# Fitting a nanobody to a protein-tyrosine-phosphatase

How can one binder cover a surface that mixes oily side chains with charged ones? Nonpolar groups benefit from leaving water, while charges resist burial unless they find a partner. Our site, on a protein-tyrosine-phosphatase from Actinomycetes, presents both kinds.

Target sequence: MSAPPYRISFVCLGNICRSPMAAVVMRSLVADAGLPVQVDSAGTGSWHIGGGANPPAVQALGRRGYDGSTHVARQFGPRDFADYDLVIGLDRHNVADLRRLAPDDEQAAKVVLLRDFDPDAPTEDRDVPDPYGGPDLDFDHALDLVTAACQGLLAQLPVHR

Starting nanobody (VHH): EVQLVESGGGLVQPGRSLTLSCAASGFTSILAREGWYRQAPGKQRELVAAIIGGTTFYADSVKGRFTISRDNAKNSIYLQMNSLRPEDTALYYCARLEKFIGRGPKFVWGQGTQVTVSS

Structure prediction before any mutation:
Amino acid sequence: MSAPPYRISFVCLGNICRSPMAAVVMRSLVADAGLPVQVDSAGTGSWHIGGGANPPAVQALGRRGYDGSTHVARQFGPRDFADYDLVIGLDRHNVADLRRLAPDDEQAAKVVLLRDFDPDAPTEDRDVPDPYGGPDLDFDHALDLVTAACQGLLAQLPVHR
Amino acid sequence: EVQLVESGGGLVQPGRSLTLSCAASGFTSILAREGWYRQAPGKQRELVAAIIGGTTFYADSVKGRFTISRDNAKNSIYLQMNSLRPEDTALYYCARLEKFIGRGPKFVWGQGTQVTVSS
């Protein structure tokens, strides 16, 4: 039987822009590398549950050859922490909300900031800005930041080959 | 197989500082969760600080006073403990949480180093 995979969830506020883009990019990267890593996404809020990714996010992904059209938004809950090895917030507010949501310190310690994995990110600004409601340029910018950080994360995954 | 060896414990006066070190031998990954736990007599072992890929976590009781860091070249993690209080008195353990293909998650523990804060 196969070993259990390494499990990652990307979490932003609404689960319609940043975290779906991160999950799609990372899922492609781990598949291309042949790594047994399961990747999904969720939101800290509940207002988009059941909806698809925001159309500009799907379009930004599409311009780079990714398919974001099958995404379904969900809310991350306290019981979800047990299902993951890493819980990755897109900005510092996501990290704070997730740590507050965690049922204990062991689960809270799974929470990390996405751009901490980008070796070129400045120390003072490691948030992925929320592009919601903005122009296509904001989505392309967020996707650039997400992609760089996901490449850094891929390089450091603790899985054997 | 990873083995962990702590050092740096001792007896100190309140308000003083100590640095704990934990050296790892064997394979390590900077994305494995590394951390410090402590156990006071009669109490449960509790997480003090953790680091994954540069992201740090601190228990509320030590936030602002303790700093965890990693030196990848030496396969070592450190805990800088400032402004020590009698309540910090405990046996401090270094730990790694590892997960490999074909095995479930596994904690690896050091033997512990005693920190005593007493006037």

Every structure here, and every gain or loss, is a computational estimate rather than a measurement. Numbering runs sequentially along each chain, without an antibody scheme. Each round makes substitutions in the binder's loops, CDR1 to CDR3, and is compared with the current lead, the best design so far.

## Round 1: I52E+G53A

Problem: In CDR2, I52 rests against target L86 and V112, while G53 grazes target D116, F117 and Q156. What happens with glutamate and alanine here?

Solution: Predicted affinity is much lower, and no reliable pose emerges. Burying a carboxylate against nonpolar residues is probably costly, though alanine's added methyl may also contribute.

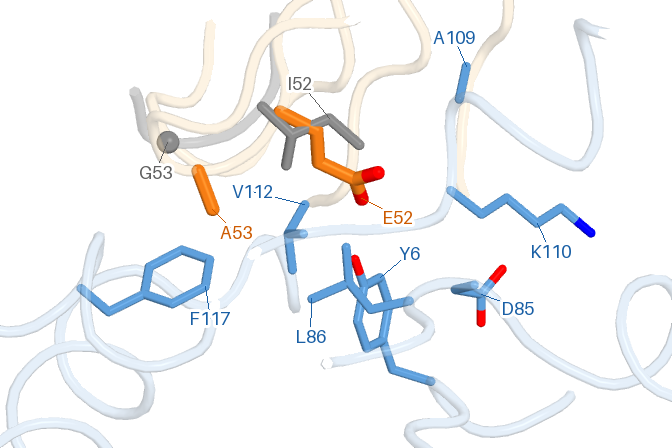
I52E+G53A overlaid on the lead's pose near target L86, V112 and F117, with old side chains gray, new ones orange and target residues blue. Dashes in these pictures mark polar contacts in a single prediction; a bond that most other predictions lack is treated as absent in the text.

## Round 2: L31Y

Problem: L31 in CDR1 nestles among target F117, Q156, L157 and P158. How does tyrosine compare?

Solution: It brings a large predicted loss, leaving the binder's placement uncertain. The longer, rigid side chain and its hydroxyl may not fit this mostly nonpolar space.

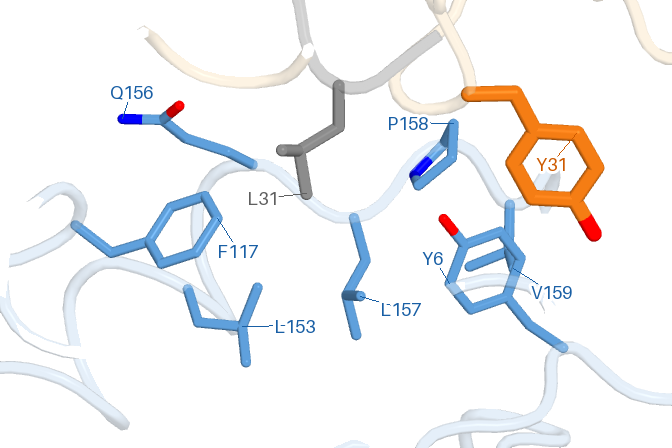
L31Y overlaid on the lead's pose near target F117, Q156, L157 and P158.

## Round 3: I52V+G102R

Problem: Valine trims one carbon from I52, beside target L86 and V112. Arginine replaces CDR3's G102, which brushes target A3. What follows?

Solution: The modelled interaction gets much weaker, with no dependable pose. Valine might leave a gap, or arginine might disturb the loop; the pair cannot tell us which.

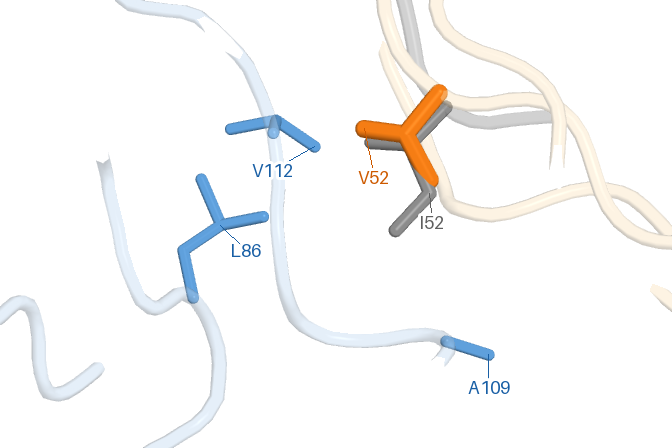
I52V beside target L86, A109 and V112.

## Round 4: R103G

Problem: R103 in CDR3 only skims target A3 and P4. What does removing its side chain do?

Solution: Predicted affinity is higher, and R103G enters the current lead. Glycine keeps the same faint contacts, so they do not explain the gain. Perhaps the loop benefits from more backbone freedom or less positive charge.

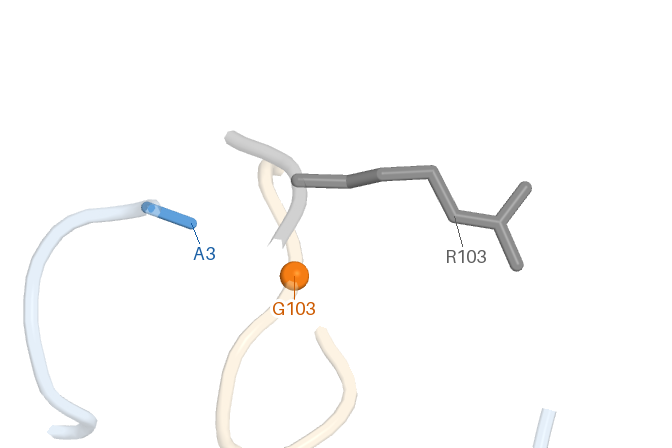
R103G near target A3.

## Round 5: R33P+F100L

Problem: CDR1's R33 forms a salt bridge with target E106, hydrogen-bonds to its backbone and touches target A109. CDR3's F100 lies against target P158 and H160. How do proline and leucine fare?

Solution: The pair is computed to be strongly unfavorable and yields no trustworthy pose. Proline cannot reproduce arginine's polar bonds, a plausible cause, although an aromatic ring disappears too.

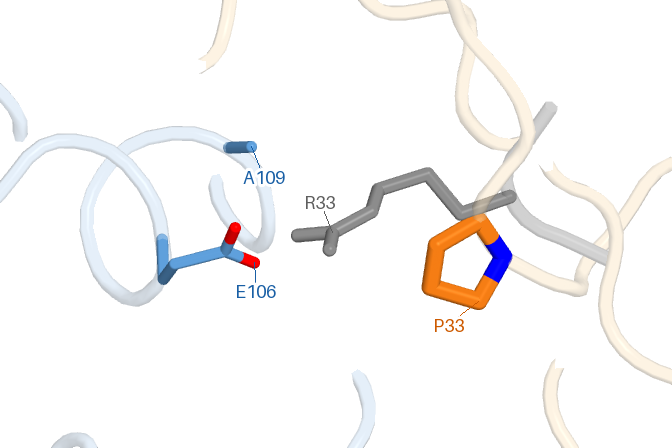
R33P overlaid on the lead's pose near target E106 and A109.

## Round 6: F57D+F100T

Problem: F57 in CDR2 covers the target's helical residues R99, D105, A108 and A109, while F100 meets target P158 and H160. What if both rings become small polar groups?

Solution: Predicted affinity is far lower, and the complex is poorly defined. Both substitutions remove packing surface, and aspartate may also repel target D105.

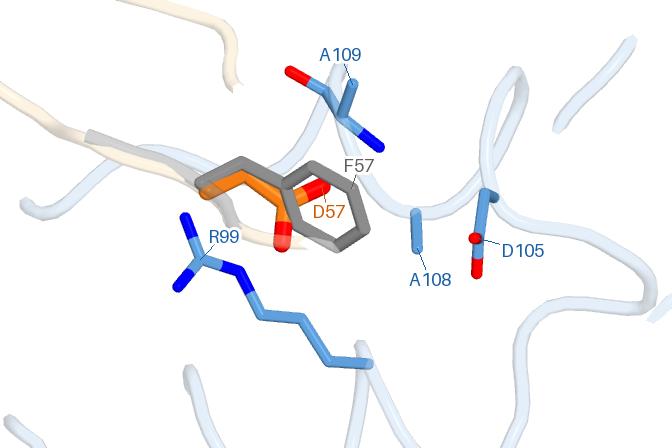
F57D overlaid on the lead's pose near target R99, D105, A108 and A109.

## Round 7: I52M

Problem: I52 contacts L86 and V112 on the target's strands. Is methionine, also nonpolar, an equivalent?

Solution: The modelled interaction gets weaker. Methionine keeps both contacts and reaches target K110, so touching more need not help. Isoleucine's branched shape probably fits better and has less flexibility to surrender.

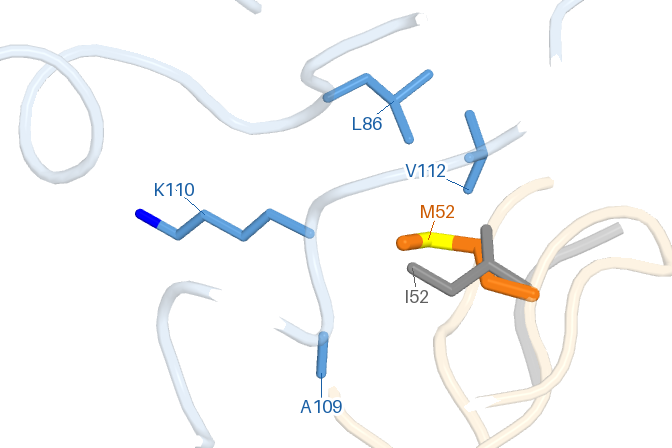
I52M among target L86, A109, K110 and V112.

## Round 8: S29N+I30L

Problem: In CDR1, S29 leans on target P158 and I30 on target Q156. What do an amide and a shifted branch point bring?

Solution: They bring a predicted gain, and both are carried forward. N29 still meets target P158, while L30 only grazes target Q156. These contacts offer no clear explanation, and neither substitution can take sole credit.

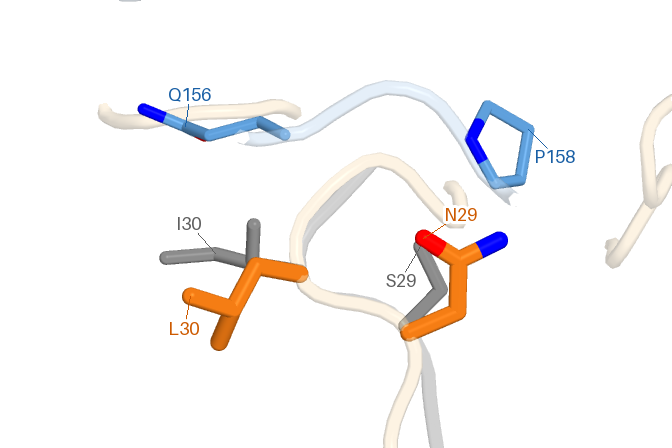
S29N+I30L beside target Q156 and P158.

## Round 9: K99M+F107N

Problem: CDR3's K99 forms a salt bridge with target D85, hydrogen-bonds to the backbone of target P5 and touches target Y6. F107 brushes target E106. What happens with methionine and asparagine?

Solution: The predicted loss is large. M99 touches target Y6 and D85 without either polar bond, and N107 has no lasting contact. Binder L31 also loses target L86, while I101 loses target V37 and its backbone hydrogen bond to target P158. Lysine may anchor the loop, though its effect is not isolated.

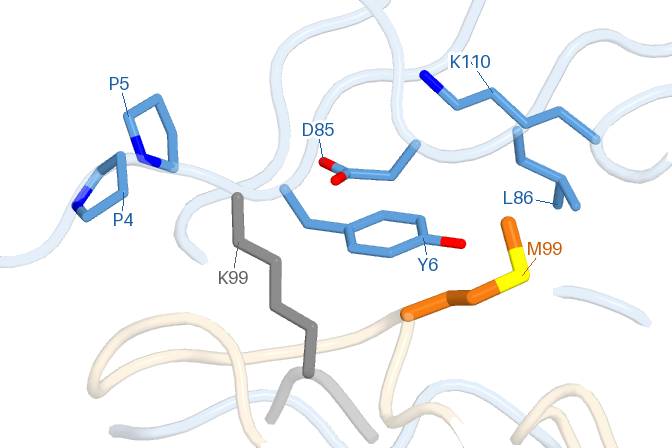
K99M near target P5, Y6 and D85.

## Round 10: F27M+F100R

Problem: CDR1's F27 lightly touches target R161, and F100 rests on target P158 and H160. How do methionine and arginine compare?

Solution: The modelled interaction becomes far weaker, without a convincing pose. Arginine may pack poorly here or be repelled by target R161; losing F27's ring could also matter.

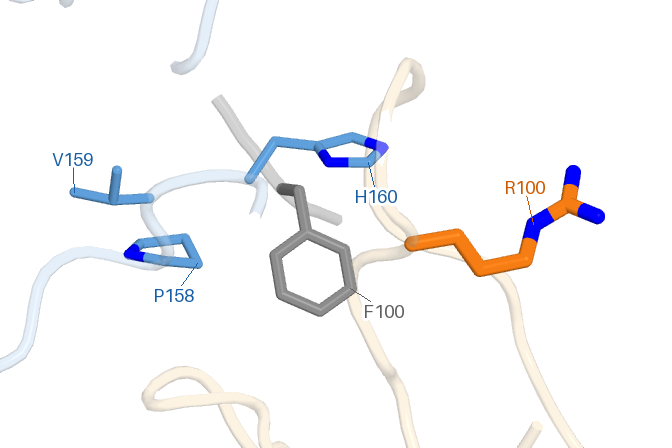
F100R overlaid on the lead's pose near target P158, V159 and H160.

## Round 11: N29I

Problem: N29 sits against the nonpolar ring of target P158. What does isoleucine do there?

Solution: It is computed to be strongly unfavorable, and no reliable placement is found. Since serine and asparagine are both accommodated, this position may need a small polar residue to support CDR1's shape.

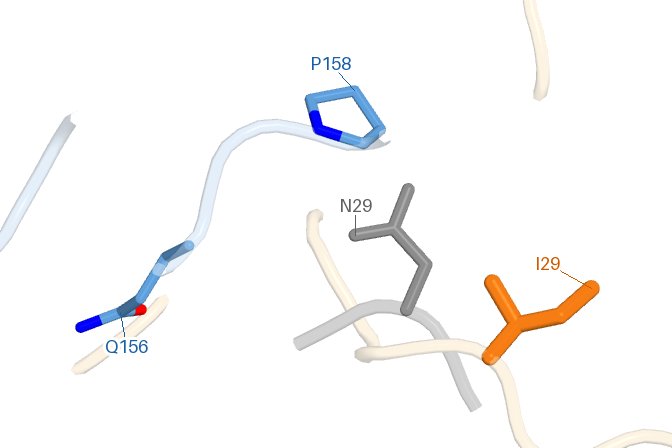
N29I overlaid on the lead's pose near target Q156 and P158.

## Round 12: I101V

Problem: CDR3's I101 contacts target Y6, L35, P36, V37 and P158, sharing a backbone hydrogen bond with the last. What does removing one carbon do?

Solution: Predicted affinity is lower. Valine loses target Y6, L35 and the hydrogen bond, suggesting that it underfills this patch. Elsewhere, binder L30 settles against target Q156, and binder L31 leaves target L86.

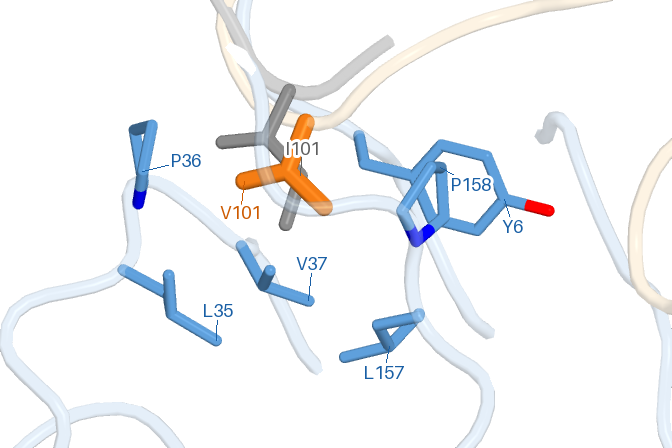
I101V among target Y6, L35, P36, V37 and P158.

## Round 13: G54K+F100L

Problem: G54 in CDR2 skims target D116, while F100 contacts target P158 and H160. What follows from lysine near that acid and leucine replacing the ring?

Solution: A large predicted loss follows. The binder shifts, and neither new residue holds a steady target contact. Lysine may distort CDR2, or leucine may lack the reach of the ring.

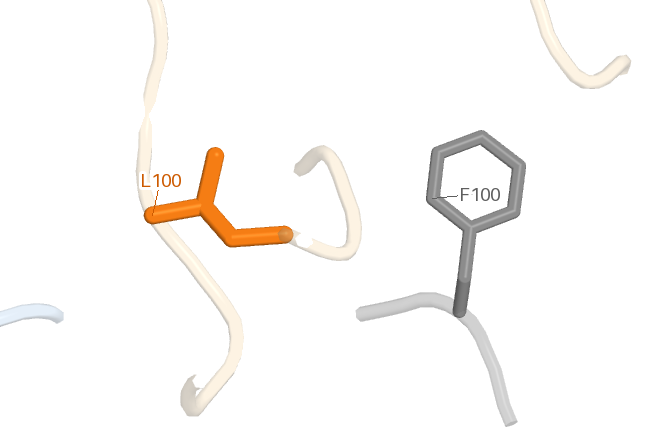
F100L, with the old binder overlaid on the new pose and no target residue close enough to draw.

## Round 14: L30F+G53R

Problem: L30 grazes target Q156, and G53 lies just within reach of target D116, F117 and Q156. How do larger side chains fare?

Solution: Predicted affinity is much lower, with no dependable pose. Both pairs that replace G53 fare poorly, suggesting tight space or a backbone that needs glycine, but neither isolates it.

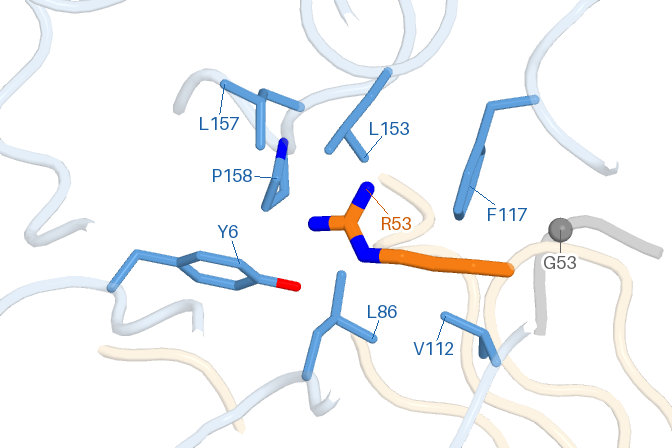
G53R overlaid on the lead's pose near target L86, V112, F117 and L157.

## Round 15: G103R

Problem: G103 faintly contacts target A3 and P4. What does restoring arginine do now that CDR1 has changed?

Solution: The reversal is computed to be unfavorable, although arginine now reaches target H160. This agrees with round 4: loop geometry or charge may outweigh the added contact.

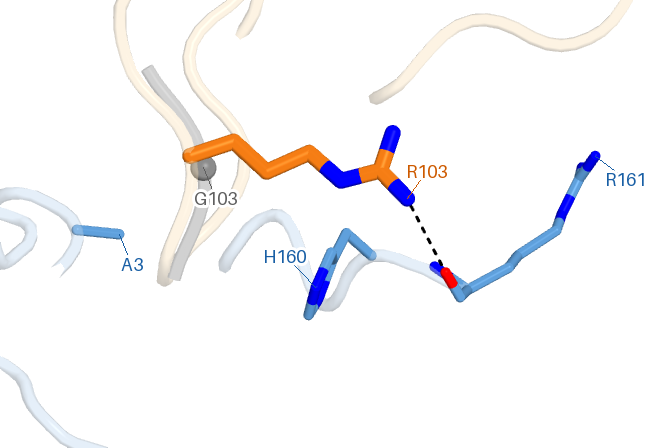
G103R near target A3, H160 and R161.

## Round 16: F107E

Problem: F107 in CDR3 makes glancing contact with target E106. What if it becomes glutamate?

Solution: The modelled interaction gets stronger, and F107E joins the current lead. E107 has no persistent target contact, and binder L31 loses target L86, so contacts leave the gain unexplained. A charged group may simply suit a position facing water.

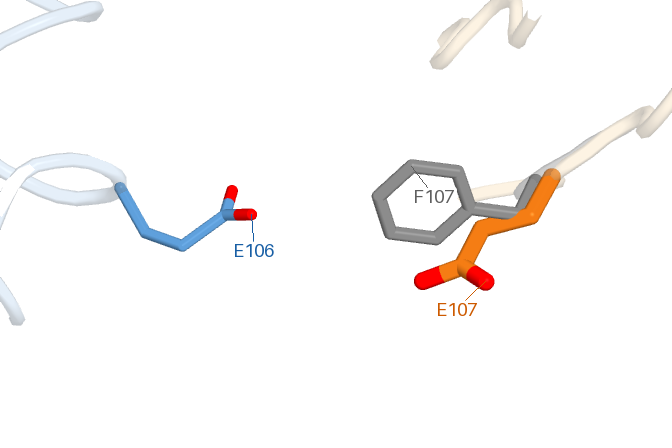
F107E near target E106.

## Round 17: L97K+K106T

Problem: Neither L97 nor K106 in CDR3 steadily touches the target. What happens when lysine appears at 97 and gives way to threonine at 106?

Solution: Predicted affinity is higher, and both substitutions are kept. K97 forms a salt bridge with target E106, binder K99 gains contact with target P4, and T106 remains unengaged. The bridge is a plausible reason, though the two substitutions are not tested separately.

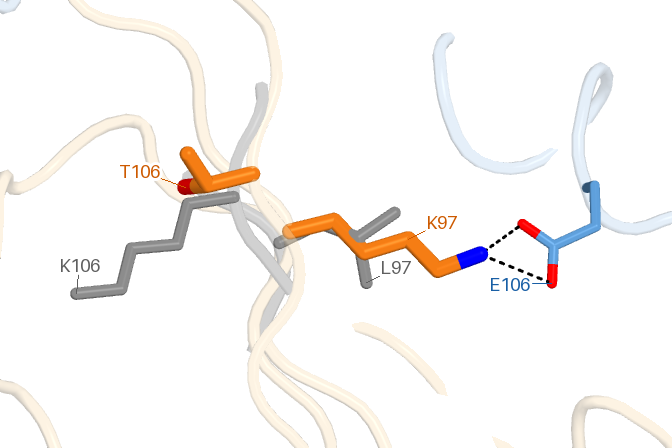
L97K+K106T near target E106.

## The resulting design: S29N+I30L+L97K+R103G+K106T+F107E

The best design overall has much higher predicted affinity than the start, and a confidently modelled interface.

Final sequence: EVQLVESGGGLVQPGRSLTLSCAASGFTNLLAREGWYRQAPGKQRELVAAIIGGTTFYADSVKGRFTISRDNAKNSIYLQMNSLRPEDTALYYCARKEKFIGGGPTEVWGQGTQVTVSS

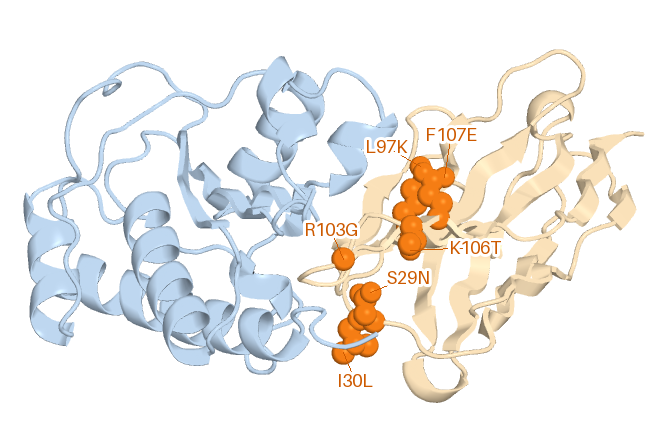
The whole final complex, with the target pale blue, the binder pale orange and side chains that differ from the start as orange spheres.

## What does this target want?

The predictions favor closely fitted nonpolar side chains: binder L31 against target F117 and L157, binder I52 against target L86 and V112, and binder I101 against target Y6, L35 and V37. Single substitutions support each choice. Aromatic rings also appear preferred at binder 57, over target A108 and A109, and at 100, against target P158 and H160, although that evidence comes from pairs.

Around this packing, the models favor matched polar partners. Binder R33 and K97 meet target E106, as does a hydrogen bond from framework Y37. Binder K99 pairs with target D85, and binder T55 hydrogen-bonds to target D116. Positions with little contact count too: the preferred binder has a small polar residue at 29, glycine at 103 and glutamate at 107.

The predictions argue against enlarging L31, reshaping I52 or shortening I101 and, more tentatively, against removing salt bridges or replacing the glycines at binder 53, 54 and 102.